The target is a DUF4325 domain-containing protein from Brevundimonas.

Target sequence: MTEVRLASTFSPYLGGRYREDGPWSGQEFREDFLVPWMTDAIREHQLLVLDLDGVAGVPSSFLEEAFGGLLRNTRWSIQQVRAVLKLKASDPDLWPYVKLADQFMSEAANRH

Starting binder sequence: SYSEEELKGFIQSIPGGLKSVVEDYIEKRDSGKLTEEVLAFLIAEYNKQYSILKDLIEAYIEVIQ

Co-folded model of the target and the binder:
């Protein structure tokens, strides 16, 4: 199991959708961090746990590009992703973003 | 306890966060999902970005004094 705290490993302040929208974008996170981590986790049959605690805000475009984009830009099925990738937060204010990330993955998978 | 450079970088993320609210509004409107509940959520997300920017500017001012 690999557990990553986004606030410390990436940024406590998340940006917009694309790199051209500014730093810490969903595109940057997906390409430079999430895809490499997922590749290793799937290969090793290990859980990847993303902890959102400490993040100040989560733009919906960030989430859609990172997690919807994960399904759009890789060969992985949603079943493969869900078997490996878990999002968590202990702060209740962040729970809607955990749910929204999963919703974006489902929506991206359904548009094949 | 962030450096001046870190705070400048964090502030630079705000325009993308604000653009995200606009993108979500447009997407929800175009898909017929712009309910009053969704609109309230979007307003709250906009206000959160504004609050974060204010906090970061105040922290930045404190660091450069």
């Amino acid at each position: 199991m690999t557990e990553v705290r986004l606030a410390s490993t990436f940024s406590p302040y998340l940006g917009g959708r694309y790199r051209e929208d500014g730093p810490w974008s969903g595109q940057e996170f997906r390409e430079d961090f999430l895809v490499p981590w997922m590749t290793d986790a799937i290969r090793e049959h290990q859980l990847l746990v993303l902890d959102l605690d400490g993040v100040a805000g989560v733009p919906s475009s960030f989430l859609e590009e990172a997690f919807g984009g994960l399904l759009r830009n890789t060969r992985w099925s949603i079943q493969q992703v869900r078997a490996v990738l878990k999002l968590k937060a202990s702060d209740p204010d962040l729970w809607p973003y955990v749910k929204l990330a999963d919703q974006f993955m489902s929506e991206a998978a359904n548009r094949h | 306890s962030y450096s001046e450079e870190e705070l400048k970088g964090f502030i630079q993320s705000i325009p993308g966060g604000l653009k995200s609210v606009v993108e979500d509004y447009i997407e929800k409107r175009d898909s017929g999902k712009l309910t009053e509940e969704v609109l309230a959520f979007l307003i709250a997300e906009y206000n959160k970005q504004y609050s974060i920017l204010k906090d970061l500017i105040e922290a930045y001012i404190e660091v450069i004094q």

All structures and outcomes here are computed by a structural model and have not been measured.

## Variant 1

Q: Is Y2L predicted to bind better than, worse than or the same as the starting sequence?

A: Far worse. The binder's loop residue Tyr2 only grazes target Pro12 and Tyr13, yet with leucine the binder cannot be placed reliably. Such light contacts do not explain the loss.

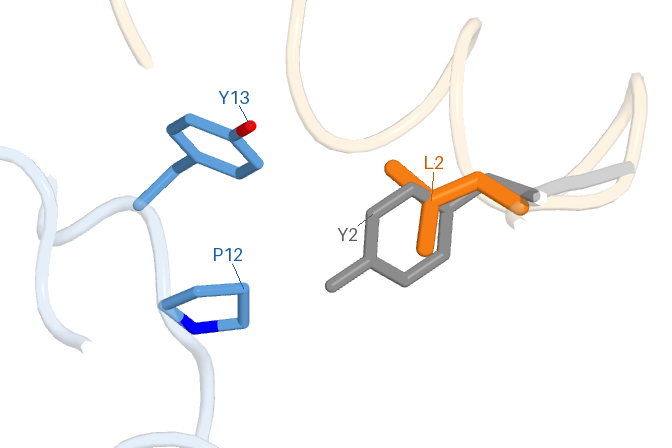
Y2L near target Pro12 and Tyr13, with the old side chain gray, the new one orange and target residues blue. These views use one predicted model apiece and draw its polar contacts as dashes; a bond that most other predictions lack is treated as absent in the text.

## Variant 2

Q: Is S13M likely to reinforce the interaction?

A: No, it likely undermines it badly. Ser13, in the binder's first helix, lightly touches target Tyr13, Leu14, Gly15, Pro23 and Trp24. Methionine gives no dependable complex, perhaps because this space is too tight.

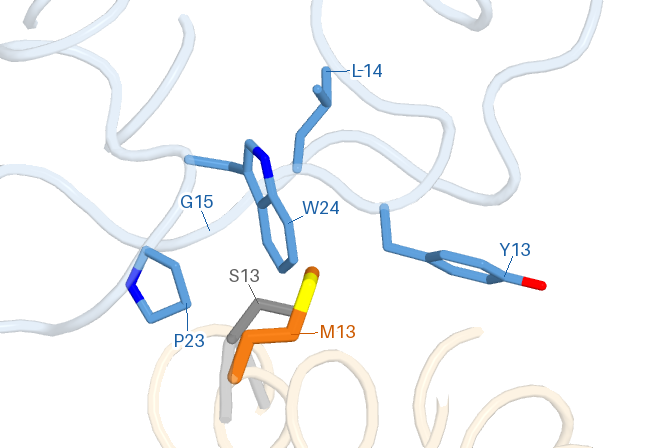
S13M beside target Tyr13, Leu14, Gly15, Pro23 and Trp24.

## Variant 3

Q: Is predicted binding diminished by K33E?

A: No, it is about the same. Neither side chain holds a target contact from this binder loop. Elsewhere, added packing accompanies lost polar contacts, and the parent sequence stays.

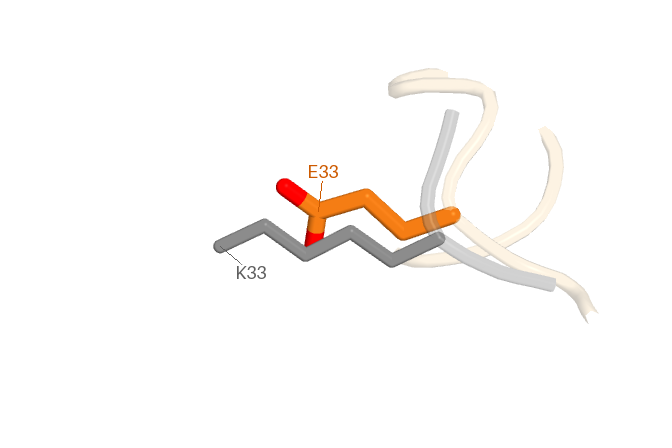
K33E, with no target residue close enough to draw.

## Variant 4

Q: How is S51N expected to compare with the parent sequence?

A: About the same, so it is not kept. Position 51, in the binder's second helix, has no lasting target contact as serine or asparagine.

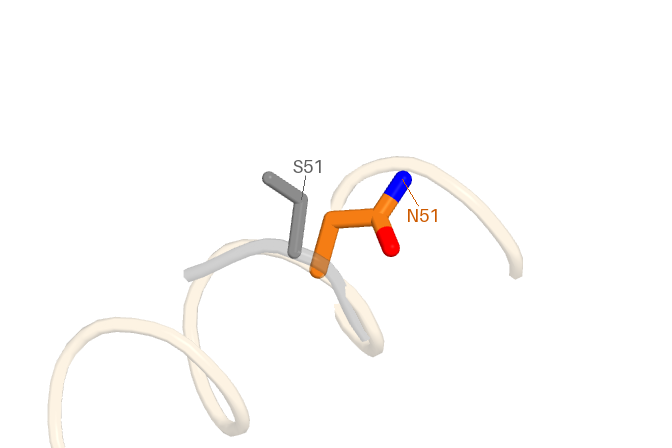
S51N, with no target residue nearby.

## Variant 5

Q: Is S20W likely to strengthen the interaction?

A: No, it likely weakens it greatly. Binder Ser20, in the first helix, rests against target Pro59 and Ser61 and hydrogen-bonds to Ser60 and Ser61. Tryptophan leaves the placement uncertain, probably by crowding this polar site.

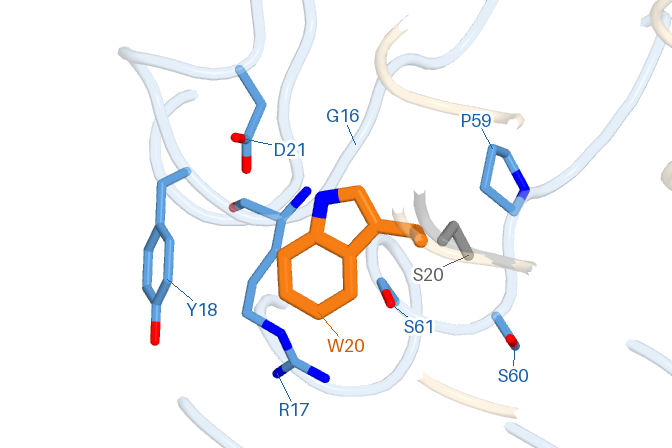
S20W superimposed on the parent complex near target Arg17, Asp21, Pro59, Ser60 and Ser61.

## Variant 6

Q: Does N47I reduce predicted binding?

A: Yes. Neither residue engages the target from this second-helix position. Binder Glu23 loses its salt bridge to target Arg17, but variants 3 and 4 tolerate that loss, so the cause is unclear.

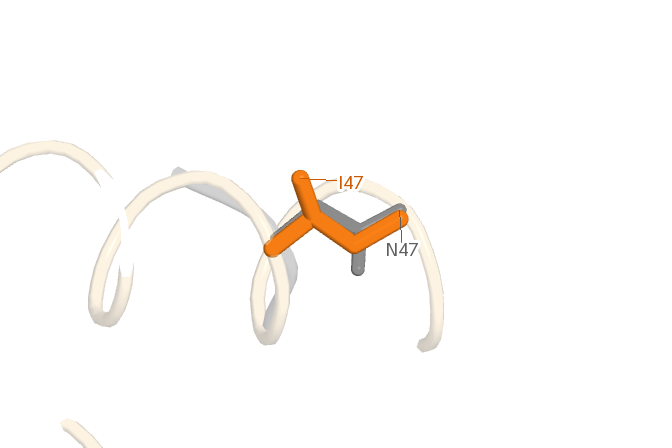
N47I, with no target residue in view.

## Variant 7

Q: Is E23D/E45D/K48A predicted to be better, worse or the same?

A: Far worse, and the binder sits differently. Shortening first-helix Glu23 removes its bonds to target Arg17 and Ser61. In the second helix, Glu45 and Lys48 both hydrogen-bond to target Tyr97; Ala48 loses contact, while Asp45 meets target Pro59, Ser60 and Ser61 instead. No single edit can be blamed.

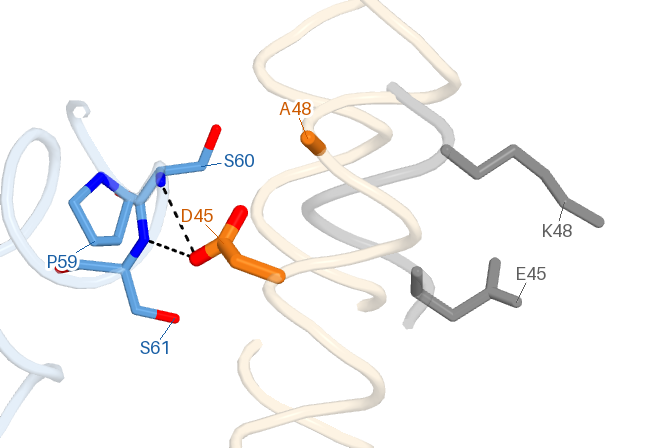
E45D and K48A near target Pro59, Ser60 and Ser61, with the old binder superimposed.

## Variant 8

Q: Is the interaction likely to be reinforced by S13A/G17V/K48Q?

A: Yes, and this becomes the parent sequence. On the binder's first helix, Ala13 packs against target Trp24, and Val17 against target Gly15 and Pro59, where serine and glycine only brushed the surface. Gln48 keeps the hydrogen bond to target Tyr97.

Binder Phe41 and Glu45 gain contacts with target Ser60, while Ser20 loses its bonds to target Ser60 and Ser61. Snugger nonpolar packing may explain the gain, but the edits are not tested separately.

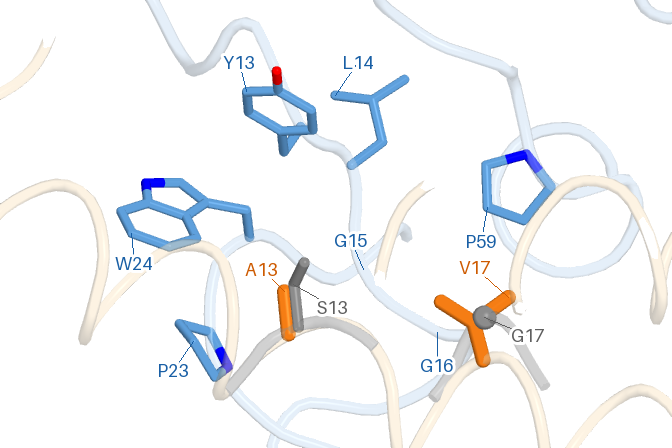
S13A and G17V beside target Gly15, Trp24 and Pro59.

## Variant 9

Q: Is modelled binding diminished by Q49F?

A: No, it is enhanced, and the edit is carried forward. Gln49, in the binder's second helix, skims target Gly57, Val58 and Pro59, whereas phenylalanine lies against all three. A flat ring plausibly suits this nonpolar stretch, even though binder Gln48 loses its bond to target Tyr97.

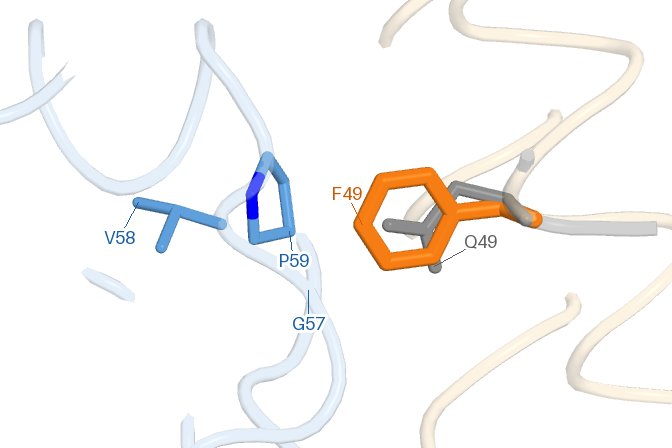
Q49F beside target Gly57, Val58 and Pro59.

## Variant 10

Q: How does F49D compare in predicted binding?

A: It is far worse, with no reliable arrangement of the complex. Aspartate removes the ring covering target Gly57, Val58 and Pro59, and its charge is probably costly to bury there.

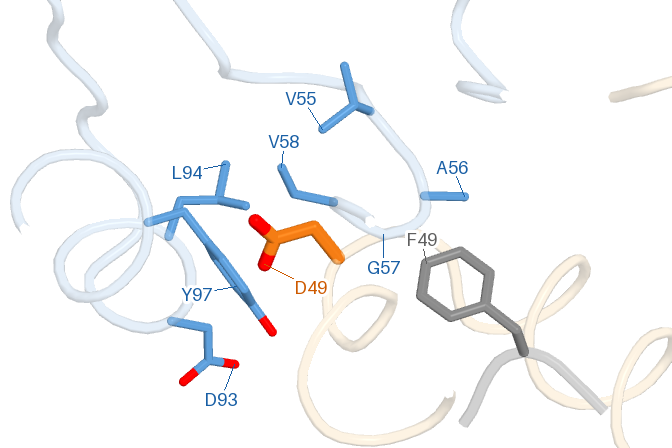
F49D superimposed on the parent complex near target Ala56, Gly57, Val58 and Asp93.

## Variant 11

Q: Is K33E likely to reinforce the interaction in the current parent sequence?

A: No, it likely leaves it much as is, and is not kept. Binder Lys33 now lies near the like charge of target Arg111. Glutamate removes that pairing but forms no stable contact.

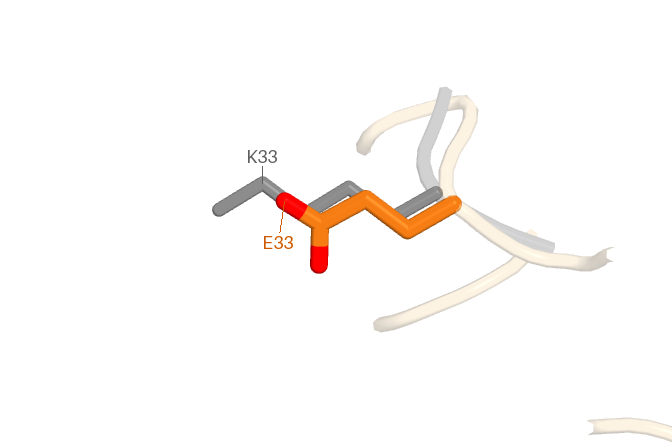
K33E, with no target residue within drawing range.

## Variant 12

Q: Does F10I weaken predicted binding?

A: Yes, greatly. Phe10, in the binder's first helix, nestles against target Pro12, Tyr13 and Trp24, while isoleucine reaches only Tyr13. Binder Tyr2, Phe49 and Ile52 also lose some packing. The broad ring appears to anchor this aromatic patch.

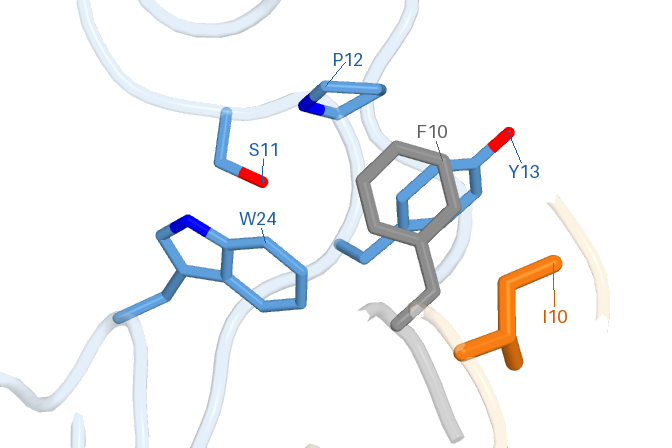
F10I beside target Pro12, Tyr13 and Trp24.

## Variant 13

Q: Is D24Y/F41L/Q48M expected to bind better, worse or the same?

A: Worse. Binder Asp24, in the first helix, forms a salt bridge with target Arg17, and Phe41, in the second, leans on target Ser60. Neither replacement holds a contact, and Met48, like glutamine, only grazes the target. Either loss could contribute.

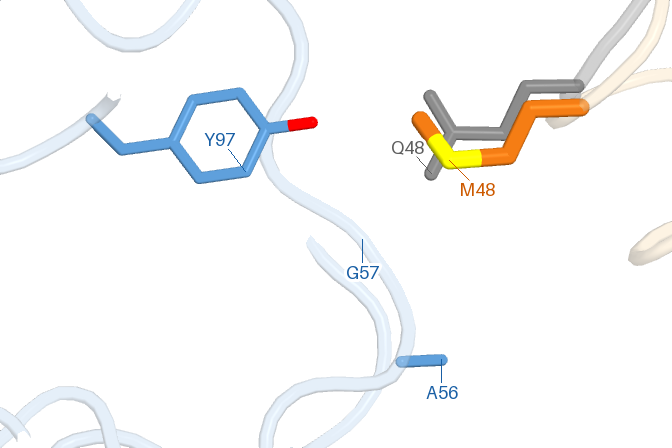
Q48M near target Ala56, Gly57 and Tyr97.

## Variant 14

Q: Is S20N likely to strengthen the interaction?

A: Yes, and it joins the parent sequence. Binder Asn20 keeps serine's hydrogen bond to the backbone of target Arg17, adds bonds to target Asp21 and Ser61, and rests against Ser61. The amide seems to reach more partners without tryptophan's bulk, outweighing the loss of binder Asp24's salt bridge.

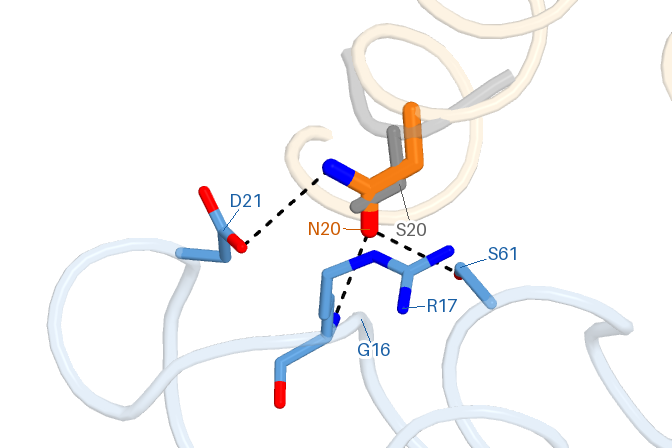
S20N among target Gly16, Arg17, Asp21 and Ser61.

## Variant 15

Q: Is predicted binding diminished by L56I?

A: Yes. Both side chains pack against target Tyr13 from the binder's second helix, so the contacts offer no explanation. Isoleucine's branch near the backbone may suit the helix less well.

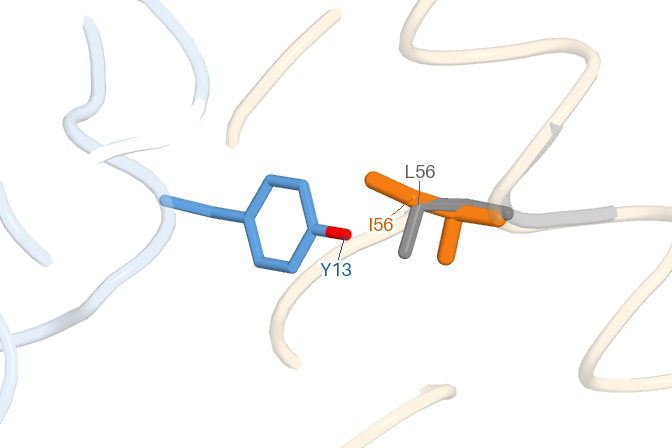
L56I beside target Tyr13.

## Variant 16

Q: How is D24E/K33R/E45Q predicted to fare against the parent sequence?

A: Far worse. Binder Glu45 hydrogen-bonds to the side chain and backbone of target Ser60, whereas glutamine merely skims target Val58, Pro59 and Tyr97. Glu24 and Arg33 hold no contacts, and binder Asn20 loses its bond to target Asp21. The missing carboxylate at 45 is a plausible but unisolated cause.

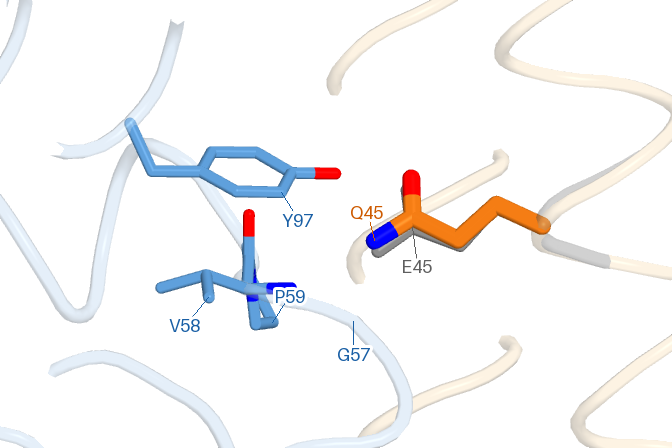
E45Q near target Val58, Pro59 and Tyr97, with the old binder superimposed.

## Variant 17

Q: Is A13Y/V17Q/F41H likely to reinforce the interaction?

A: No, it likely undermines it severely, leaving the binder's position unresolved. The edits replace residues that fit against target Trp24 (Ala13), Gly15 and Pro59 (Val17), and Ser60 (Phe41). Tyrosine may crowd position 13 as methionine seems to, though the two other, more polar replacements could also matter.

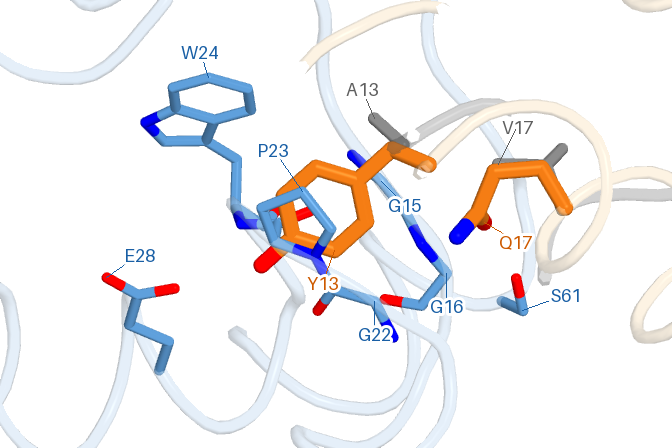
A13Y and V17Q superimposed on the parent complex near target Gly15, Pro23, Trp24 and Ser61.

## Variant 18

Q: Does F10Y/E45D/F49L diminish modelled binding?

A: Yes, greatly. Binder Tyr10 keeps target Tyr13 and Trp24 but trades Pro12 for Ala56. The shorter Asp45 loses both hydrogen bonds to target Ser60, and Leu49 loses the ring's packing. Their separate effects are unknown.

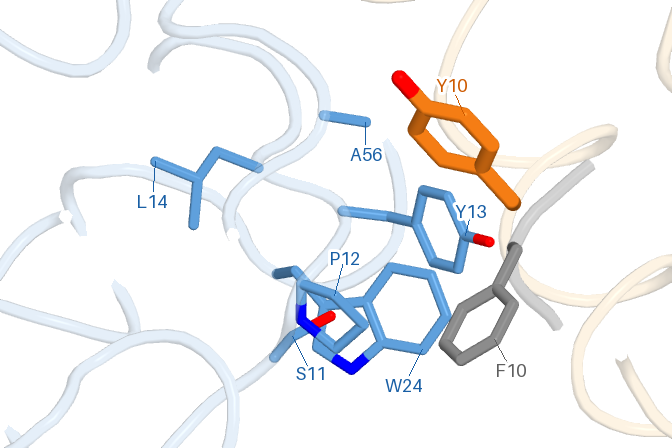
F10Y near target Pro12, Tyr13, Trp24 and Ala56.

## What the predictions favor

The best design is variant 14, carrying S13A/G17V/S20N/K48Q/Q49F. It is predicted to bind far better than the starting sequence, with a confidently modelled interface.

Final sequence: SYSEEELKGFIQAIPGVLKNVVEDYIEKRDSGKLTEEVLAFLIAEYNQFYSILKDLIEAYIEVIQ

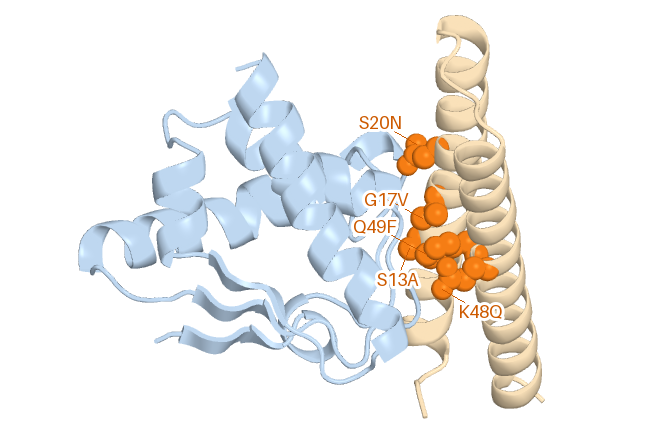
The final complex, with the target pale blue, the binder pale orange and the changed side chains as orange spheres.

The predictions favor two binder rings: Phe10 on target Pro12, Tyr13 and Trp24, and Phe49 on target Gly57, Val58 and Pro59. Compact nonpolar Ala13 and Val17 fit alongside, although they arrive together with Gln48. Binder Leu56 and Ile52 cover target Tyr13, and Tyr2 is worth keeping by target Pro12.

The polar region favors a modest amide at binder position 20, bonding to target Arg17, Asp21 and Ser61. Glutamate at 45 and phenylalanine at 41 engage target Ser60, though they are changed only in combinations.

The predictions argue against bulk at binder positions 13 and 20, a negative charge at 49, and isoleucine at 10, 47 or 56. The single edits tried at 33 and 51 make little difference.